# Designing an antibody Fv against MIC13

The starting design was an antibody Fv placed against MICOS complex subunit MIC13, a protein of the inner mitochondrial membrane. All structures and binding effects here were computed, and none was measured.

Target sequence: MNSSFPPLQNVEVSVWVTVLAVIWLHTTCVDQREEWELLEKKAVSWIRAKAGSSLGEIVRAGNELLKSSVDPKVFGL

Starting design: VH: QVQLKESGPGLVAPSQSLSITCTVSGFSLTDDNMNWVRQPPGKGLEWLGMIYKNGDTYYNSALKSRLSISKDNSKSQVFLKMNSLHTDDTARYYCARSTPFSLKYWGQGTTLTVSS VL: DIQMTQSPASLSASVGETVTITCRASGNINKFLAWYQQKQGKSPQLLVYYAKLLKDGVPSRFSGSGSGTQYSLKINSLQPEDFGSYYCQHVDIWPYTFGGGTKLEIK

Predicted starting complex, target first:
């Protein structure tokens, strides 16, 4: 059992990392939005499918971890 | 609306086995992890184990040799079995649904008394 | 396994007072900590997840804080409905152990 991240109840590590990556793009890489916008849309679609009703709490935790305030609407919330 | 309800035998003799059922509604067991927690009278909460949505199980290491968690996704039921009961196993037993960082949804619990 | 040391075990306070309950983990749990309230005869109810985030509907007089191994739950301006037992739980890596609990009683 190998984990690169703290194990999360009900959340796969890949979902957690993907949420963090999207938050990071919106806070750090906003000037390059055209370069990542399509990838971000695919990532959001994927994490919505995987996280389901848990996505809201994951996004709030991700914002808290990264000291960010990315709008939940970015994730379709 | 998420609902969880535990049901069990109530009273069991020492050295016998416990079987408790958690029946859920408002979500699918294929989507969420489920936990068992117990609380002896007047004491704190003790995490017993978890069954992952894919069926993998994880147990409290002190109790692992006596515990078995299983589920039936089609019946929306999770099962806790515990062998070799003794009076210290007297407690209220809860099932709880995981959310990403906590146990957000709990059943009302069912009391097991192990009487010598 | 991570052990959770919760203090105090019991606490008496009056309505309107501010109280703080603490939990120490035996190793870094990276803010994977939840707080629960349990009223007598009832199931535990989630208050705080990820050390600091309030469950929807929890009054803002509750606040969680901490990182690493040290965590706190603060209850400002106690109300009659706040009396009961409180438990922390880490959810970093199984087993997901609870603290020993704090019984908050009306003075």
């Amino acid at each position: 059992m190998n984990s690169s991240f703290p194990p999360l109840q009900n959340v796969e590590v890949s979902v957690w990392v993907t949420v963090l990556a999207v938050i990071w793009l919106h806070t750090t890489c906003v000037d390059q939005r055209e370069e990542w916008e399509l990838l971000e849309k695919k990532a959001v679609s994927w994490i919505r499918a995987k996280a389901g009703s848990s996505l809201g709490e994951i996004v709030r935790a991700g914002n808290e971890l990264l000291k960010s305030s990315v709008d939940p609407k970015v994730f379709g919330l | 609306q998420v609902q969880l309800k535990e049901s069990g035998p109530g009273l069991v003799a020492p050295s016998q086995s416990l079987s408790i059922t958690c029946t859920v509604s408002g979500f699918s067991l294929t989507d969420d992890n489920m936990n068992w927690v117990r609380q002896p009278p007047g004491k704190g909460l003790e995490w017993l184990g978890m069954i992952y949505k894919n069926g993998d199980t994880y147990y409290n290491s002190a109790l692992k040799s006596r515990l078995s968690i299983s589920k039936d996704n089609s019946k929306s039921q999770v099962f806790l079995k515990m062998n070799s009961l003794h009076t210290d196993d007297t407690a209220r037993y809860y099932c709880a649904r995981s959310t990403p960082f906590s146990l957000k949804y709990w059943g009302q619990g069912t009391t097991l008394t192990v009487s010598s | 396994d991570i052990q959770m040391t919760q203090s105090p075990a019991s606490l008496s306070a009056s309505v309107g007072e501010t109280v703080t309950i603490t939990c120490r983990a035996s190793g870094n749990i990276n803010k994977f900590l939840a707080w629960y309230q349990q009223k007598q005869g009832k199931s535990p109810q989630l208050l705080v997840y990820y050390a600091k985030l309030l469950k929807d509907g929890v009054p803002s007089r509750f606040s969680g804080s901490g990182s690493g191994t040290q965590y706190s739950l603060k209850i400002n301006s106690l109300q009659p409905e706040d009396f009961g037992s409180y438990y922390c739980q880490h959810v970093d890596i199984w087993p997901y152990t609870f603290g020993g609990g704090t019984k908050l009683e009306i003075k």

Numbering is sequential along each chain. Binder residues are labelled VH or VL, and unlabelled residues belong to the target.

The Fv spanned an N-terminal loop and a helical face of the target. Along the loop, VL Phe32 lay against Pro6 and Leu8, VL Ile93 against Pro7, VL Tyr96 against Gln9 and VH Ser98 against Asn10. VH Pro100 touched both regions, and VH Phe101 met Trp16 and Ala61. VL Tyr49, Tyr50 and Leu53 covered the helix from Glu57 to Leu65. Salt bridges joined VH Lys104 to Glu57, VL Asp56 to Arg60 and VL Lys52 to Glu64.

## 1. VH N35T and VH Y58L

These replacements changed VH Asn35 in CDR-H1 and VH Tyr58 in CDR-H2, neither in steady contact with the target. The mutant was classified by prediction as strongly affinity-reducing. It gave no reliable pose, and the original contacts did not explain the loss.

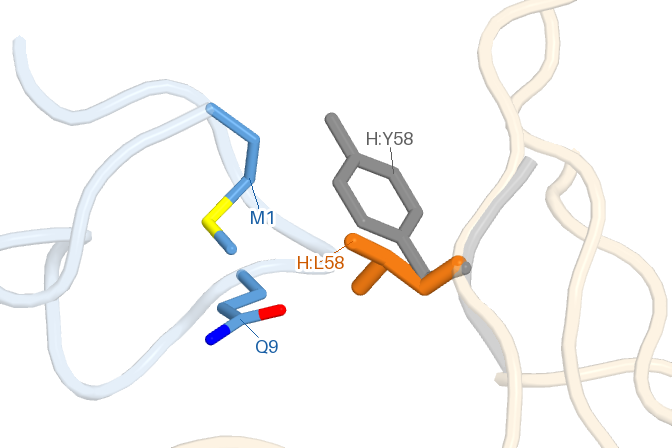
VH Y58L near target Met1 and Gln9, with the old side chain gray, the new one orange and target residues blue. These views use one predicted model apiece and draw its polar contacts as dashes; the description keeps to bonds found in a majority of the models.

## 2. VH D31A and VH Y52D

VH Asp31 in CDR-H1 had no lasting contact, while VH Tyr52 in CDR-H2 grazed Leu8. In this variant, the predicted interaction with the target was weakened. Its placement was uncertain. A carboxylate may have been a poor neighbour for nonpolar Leu8, but the replacements were not tested separately.

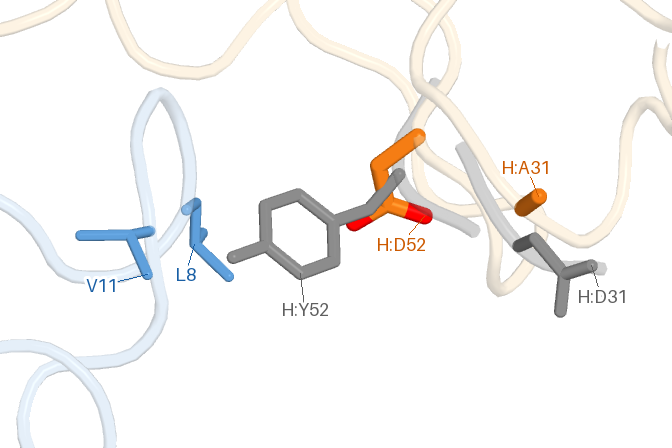
VH Y52D and VH D31A with target Leu8 and Val11.

## 3. VL F32W and VL L54W

VL Phe32 in CDR-L1 rested on Pro6 and Leu8, and VL Leu54 in CDR-L2 had no steady target partner. On this prediction, the two tryptophans would make binding much weaker. No dependable pose emerged. The larger rings may have crowded the target loop or distorted the binder.

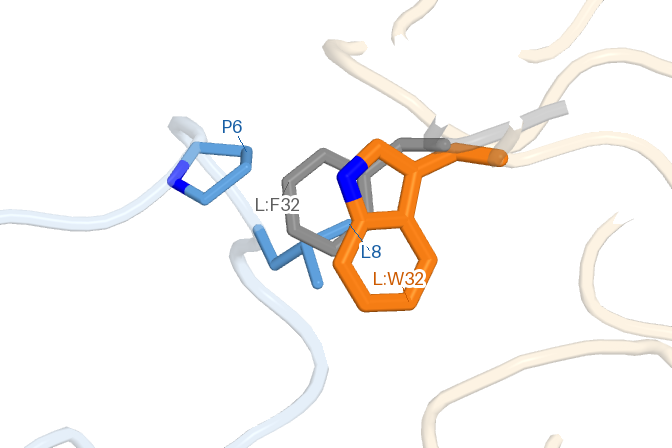
VL F32W with target Pro6 and Leu8.

## 4. VH Y52R and VL L53M

VH Tyr52 brushed Leu8, and VL Leu53 in CDR-L2 lay against Arg60 and Ala61. Where both replacements were made, predicted affinity dropped sharply, and the complex could not be modelled with confidence. Both mutants with a charge at VH 52 had now fared poorly, though flexible methionine might also have fitted the helix less well than leucine.

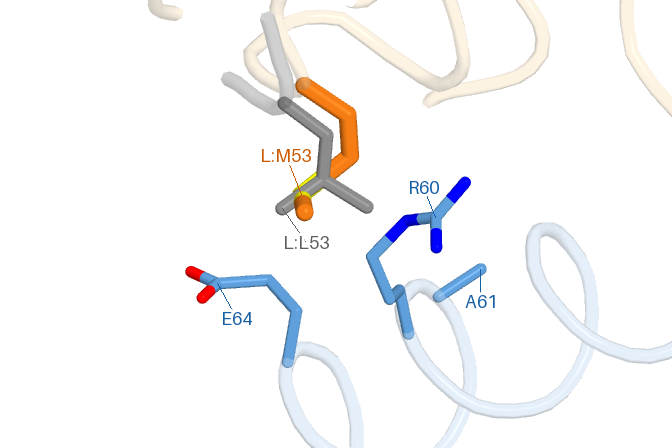
VL L53M with target Arg60, Ala61 and Glu64.

## 5. VH Y58L and VL D92F

VH Tyr58 made no regular contact, and VL Asp92 in CDR-L3 just reached Pro6 and Pro7. With these replacements, computed affinity stayed about where it was, and neither was kept. VH Leu58 remained unengaged, while VL Phe92 only skimmed Ser3, Pro6 and Pro7. Tolerance of VH Y58L here pointed to VH N35T as the likelier problem in mutant 1.

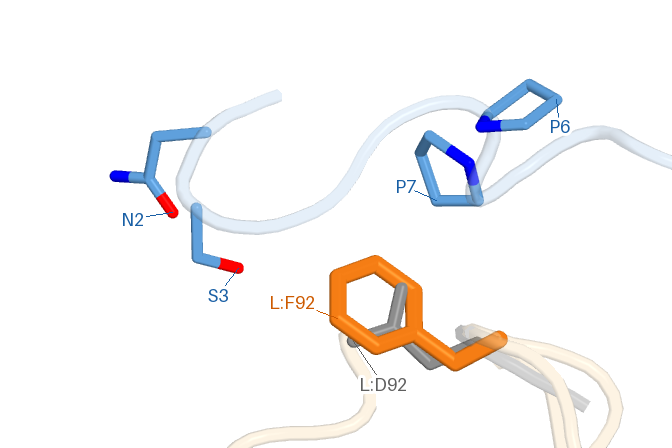
VL D92F with target Asn2, Ser3, Pro6 and Pro7.

## 6. VH P100N and VL Y50M

VH Pro100 in CDR-H3 sat against Val11, Ser54, Glu57 and Ile58, and VL Tyr50 in CDR-L2 covered Ala61, Glu64 and Leu65. The prediction classed this mutant as strongly affinity-reducing. No trustworthy pose was found. Losing the broad tyrosine ring from the helix was a plausible cause, but both replacements altered central contacts.

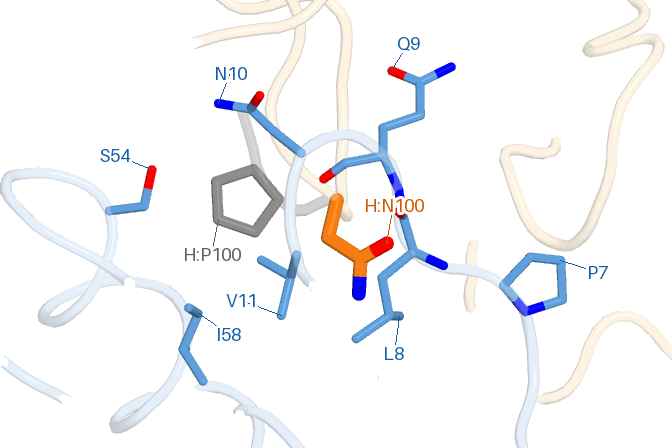
VH P100N laid onto the earlier design's pose, with target Pro7 to Val11, Ser54 and Ile58.

## 7. VH Y58W

This replacement enlarged VH Tyr58, which had no steady hold on the target. In the variant, the modelled interaction was essentially preserved, and the starting design remained the best design so far. The tryptophan only grazed Pro7, probably too lightly to matter.

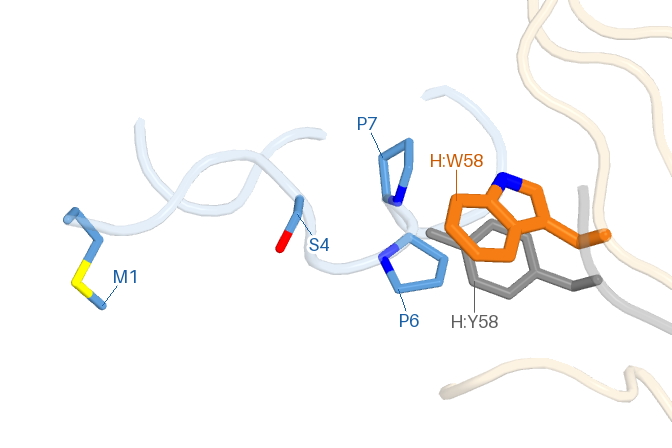
VH Y58W with target Met1, Ser4, Pro6 and Pro7.

## 8. VH P100F and VL Y96I

VH Pro100 touched Val11 and the helix, while VL Tyr96 in CDR-L3 leaned on Gln9. On this prediction, the pair would leave binding little different, so it was not carried forward.

The pose shifted. VH Phe100 met Pro6, Gln9, Glu12, Trp16 and Ile58, and its backbone hydrogen-bonded to Ser54. VH Tyr52 reached Asn10, and hydrogen bonds linked VH Arg97 to Ser53 and VH Thr99 to Glu57. VL Ile96, however, left Gln9 and only brushed Pro7 and Leu8. Gains and losses may have cancelled.

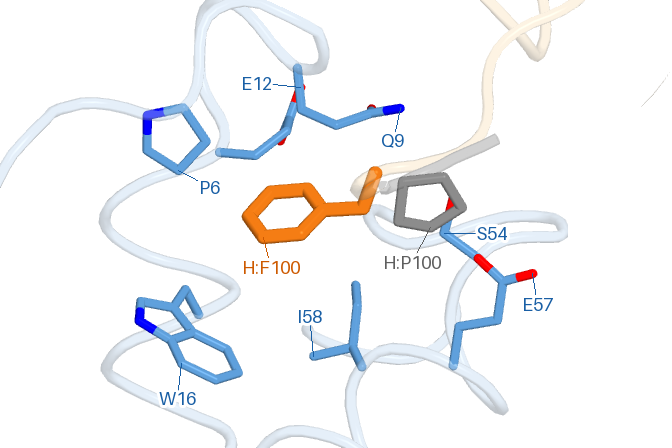
VH P100F with target Pro6, Gln9, Glu12, Trp16, Ser54, Glu57 and Ile58.

## 9. VH P100G

This replacement removed the proline ring that lay against Val11, Ser54, Glu57 and Ile58. Where it was made, predicted affinity climbed steeply, and the mutant became the best design so far.

VH Gly100 hydrogen-bonded through its backbone to Ser54 and to the backbone of Asn10. VH Arg97 bonded to Ser53, VL Tyr96 bonded to the Pro7 backbone, and VL Leu53 reached Glu64. Glycine has the backbone NH that proline lacks, and unlike asparagine or phenylalanine it has no side chain to accommodate. Together these features probably let the loops approach closely.

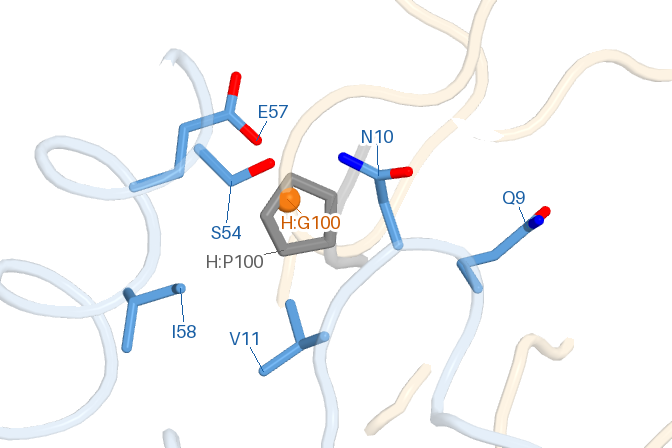
VH P100G with target Gln9, Asn10, Val11, Ser54, Glu57 and Ile58.

## 10. VH S98A and VL W94L

In the glycine design, VH Ser98 in CDR-H3 hydrogen-bonded to Gln9 and touched Asn10, while VL Trp94 in CDR-L3 rested on Pro6. With both replaced, predicted affinity rose, giving a new best design so far.

VH Ala98 fitted against Gln9 and Asn10 and bonded to Asn10 through its backbone. VL Leu94 kept the Pro6 contact, and VH Thr99 gained a hydrogen bond to Glu57. The smaller side chains may have let CDR-H3 settle better, though neither could be credited alone.

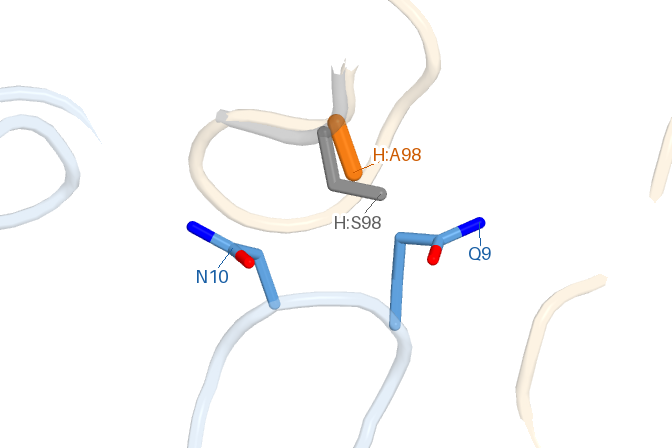
VH S98A with target Gln9 and Asn10.

## 11. VL N30E and VL I93S

Neither VL Asn30 in CDR-L1 nor VL Ile93 in CDR-L3 steadily touched the target in the best design so far. The mutant's predicted classification was strongly affinity-reducing. Its pose was unreliable, and no direct contact accounted for the loss.

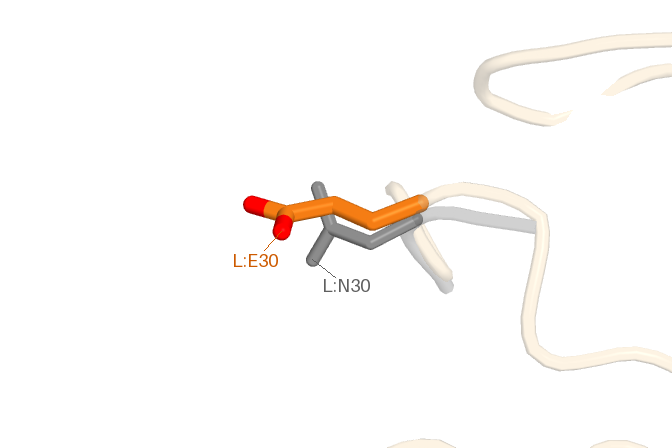
VL N30E laid onto the earlier design's pose, with no target residue close enough to draw.

## 12. VH G100P and VL I93S

The backbone of VH Gly100 bonded to Asn10 and Ser54, whereas VL Ile93 had no steady partner. In this variant, the predicted interaction was greatly weakened.

The proline touched Val11, Ser54 and Ile58 but made neither backbone bond, and VL Ser93 stayed unengaged. VH Asp32 lost its hydrogen bonds to Asn10 and Ser53, and VH Asn33 lost its bond to the Gln9 backbone. New contacts from VL Lys31 to Glu64 (a salt bridge) and VL Tyr96 to Leu8 apparently could not compensate.

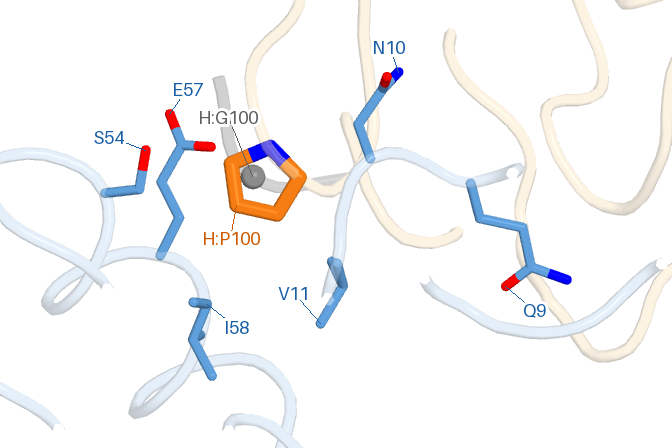
VH G100P with target Gln9, Asn10, Val11, Ser54, Glu57 and Ile58.

## 13. VH G100P and VL D92R

These replacements changed VH Gly100, bonded to Asn10 and Ser54, and VL Asp92, now grazing Leu8. On this prediction, they would make binding weaker.

The pose moved, leaving the proline against Ser54 and Ile58 and VL Arg92 brushing Pro7. The same VH Asp32 and Asn33 bonds disappeared, suggesting that the shared proline disrupted the CDR-H1 contacts as well as those at its own position.

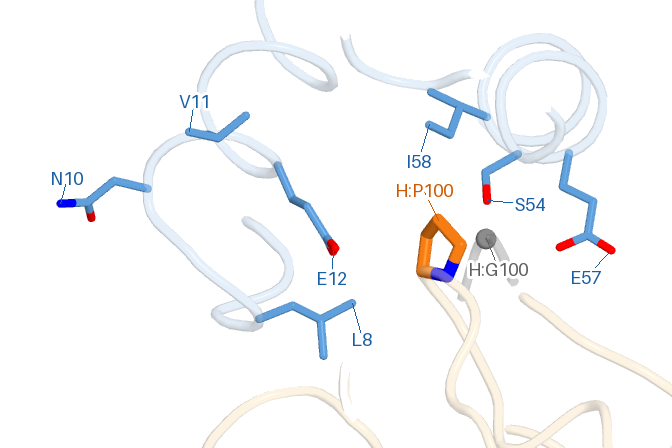
VH G100P with target Leu8, Asn10, Val11, Glu12, Ser54, Glu57 and Ile58.

## 14. VL D92R and VL I93S

VL Asp92 lightly touched Leu8, and VL Ile93 made no lasting contact. Where both were replaced, computed affinity climbed, and this mutant became the best design so far.

VL Arg92 still only grazed Leu8 and VL Ser93 found no partner, so contacts did not explain the gain. The result did suggest that VL N30E had driven the loss in mutant 11, and VH G100P the losses in mutants 12 and 13.

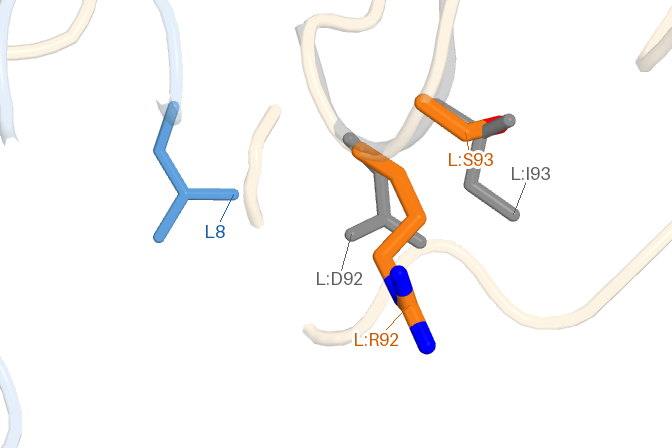
VL D92R and VL I93S with target Leu8.

## 15. VH D32H and VH D56N

VH Asp32 in CDR-H1 hydrogen-bonded to Asn10 and Ser53, while VH Asp56 in CDR-H2 had no steady contact. With these replacements, predicted affinity fell a long way.

VH His32 held Ser53 but not Asn10, and VH Asn56 remained unengaged. The bonds from VH Ala98 to Asn10 and VH Thr99 to Glu57 also vanished. The bulkier histidine probably could not bridge the two target residues as the carboxylate had, although it was not tested alone.

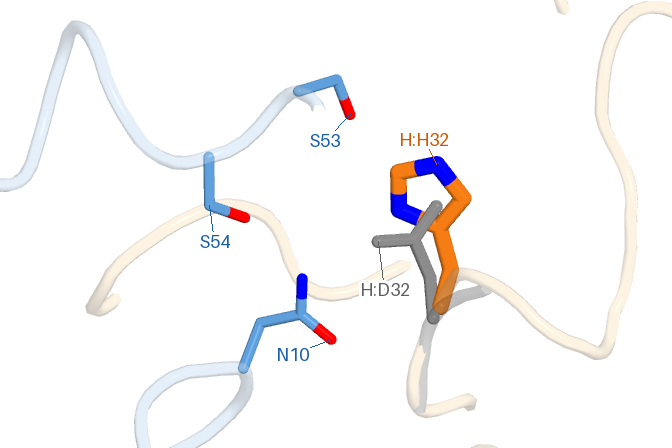
VH D32H with target Asn10, Ser53 and Ser54.

## The final design and what the target wants

Mutant 14 was the best overall, carrying VH S98A and P100G with VL D92R, I93S and W94L. It had a confidently modelled interface and far stronger predicted binding than the start.

Final design: VH: QVQLKESGPGLVAPSQSLSITCTVSGFSLTDDNMNWVRQPPGKGLEWLGMIYKNGDTYYNSALKSRLSISKDNSKSQVFLKMNSLHTDDTARYYCARATGFSLKYWGQGTTLTVSS VL: DIQMTQSPASLSASVGETVTITCRASGNINKFLAWYQQKQGKSPQLLVYYAKLLKDGVPSRFSGSGSGTQYSLKINSLQPEDFGSYYCQHVRSLPYTFGGGTKLEIK

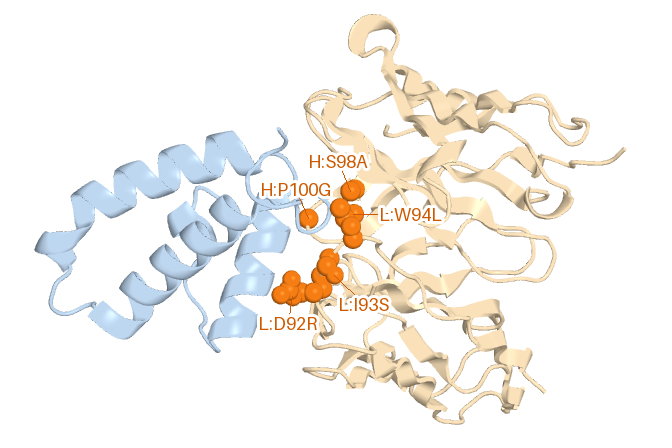
The final complex, with the target pale blue, the binder pale orange and side chains that differ from the start as orange spheres.

The predictions favored close hydrogen bonding around Gln9 and Asn10. The clearest preference was glycine at VH 100, supported by a small residue at VH 98 and aspartate at VH 32. VH Asn33, VH Asn35 and VL Tyr96 supplied further bonds to this loop.

The favored design also covered nonpolar surface with aromatic and aliphatic side chains: VH Phe101 and VL Phe32 at Leu8 and Trp16, VH Met50, Tyr52 and Tyr58 at Pro7, VL Leu94 at Pro6, and VL Tyr49, Tyr50 and Leu53 along the helix. VH Lys104 and VL Lys52 paired with Glu57 and Glu64. VL Arg92 and Ser93 were favored together, without a clear structural reason.

The predictions argued most firmly against proline at VH 100. On evidence from paired replacements only, they also discouraged histidine at VH 32, threonine at VH 35, a charge at VH 52, glutamate at VL 30, tryptophan at VL 32 and loss of the ring at VL 50.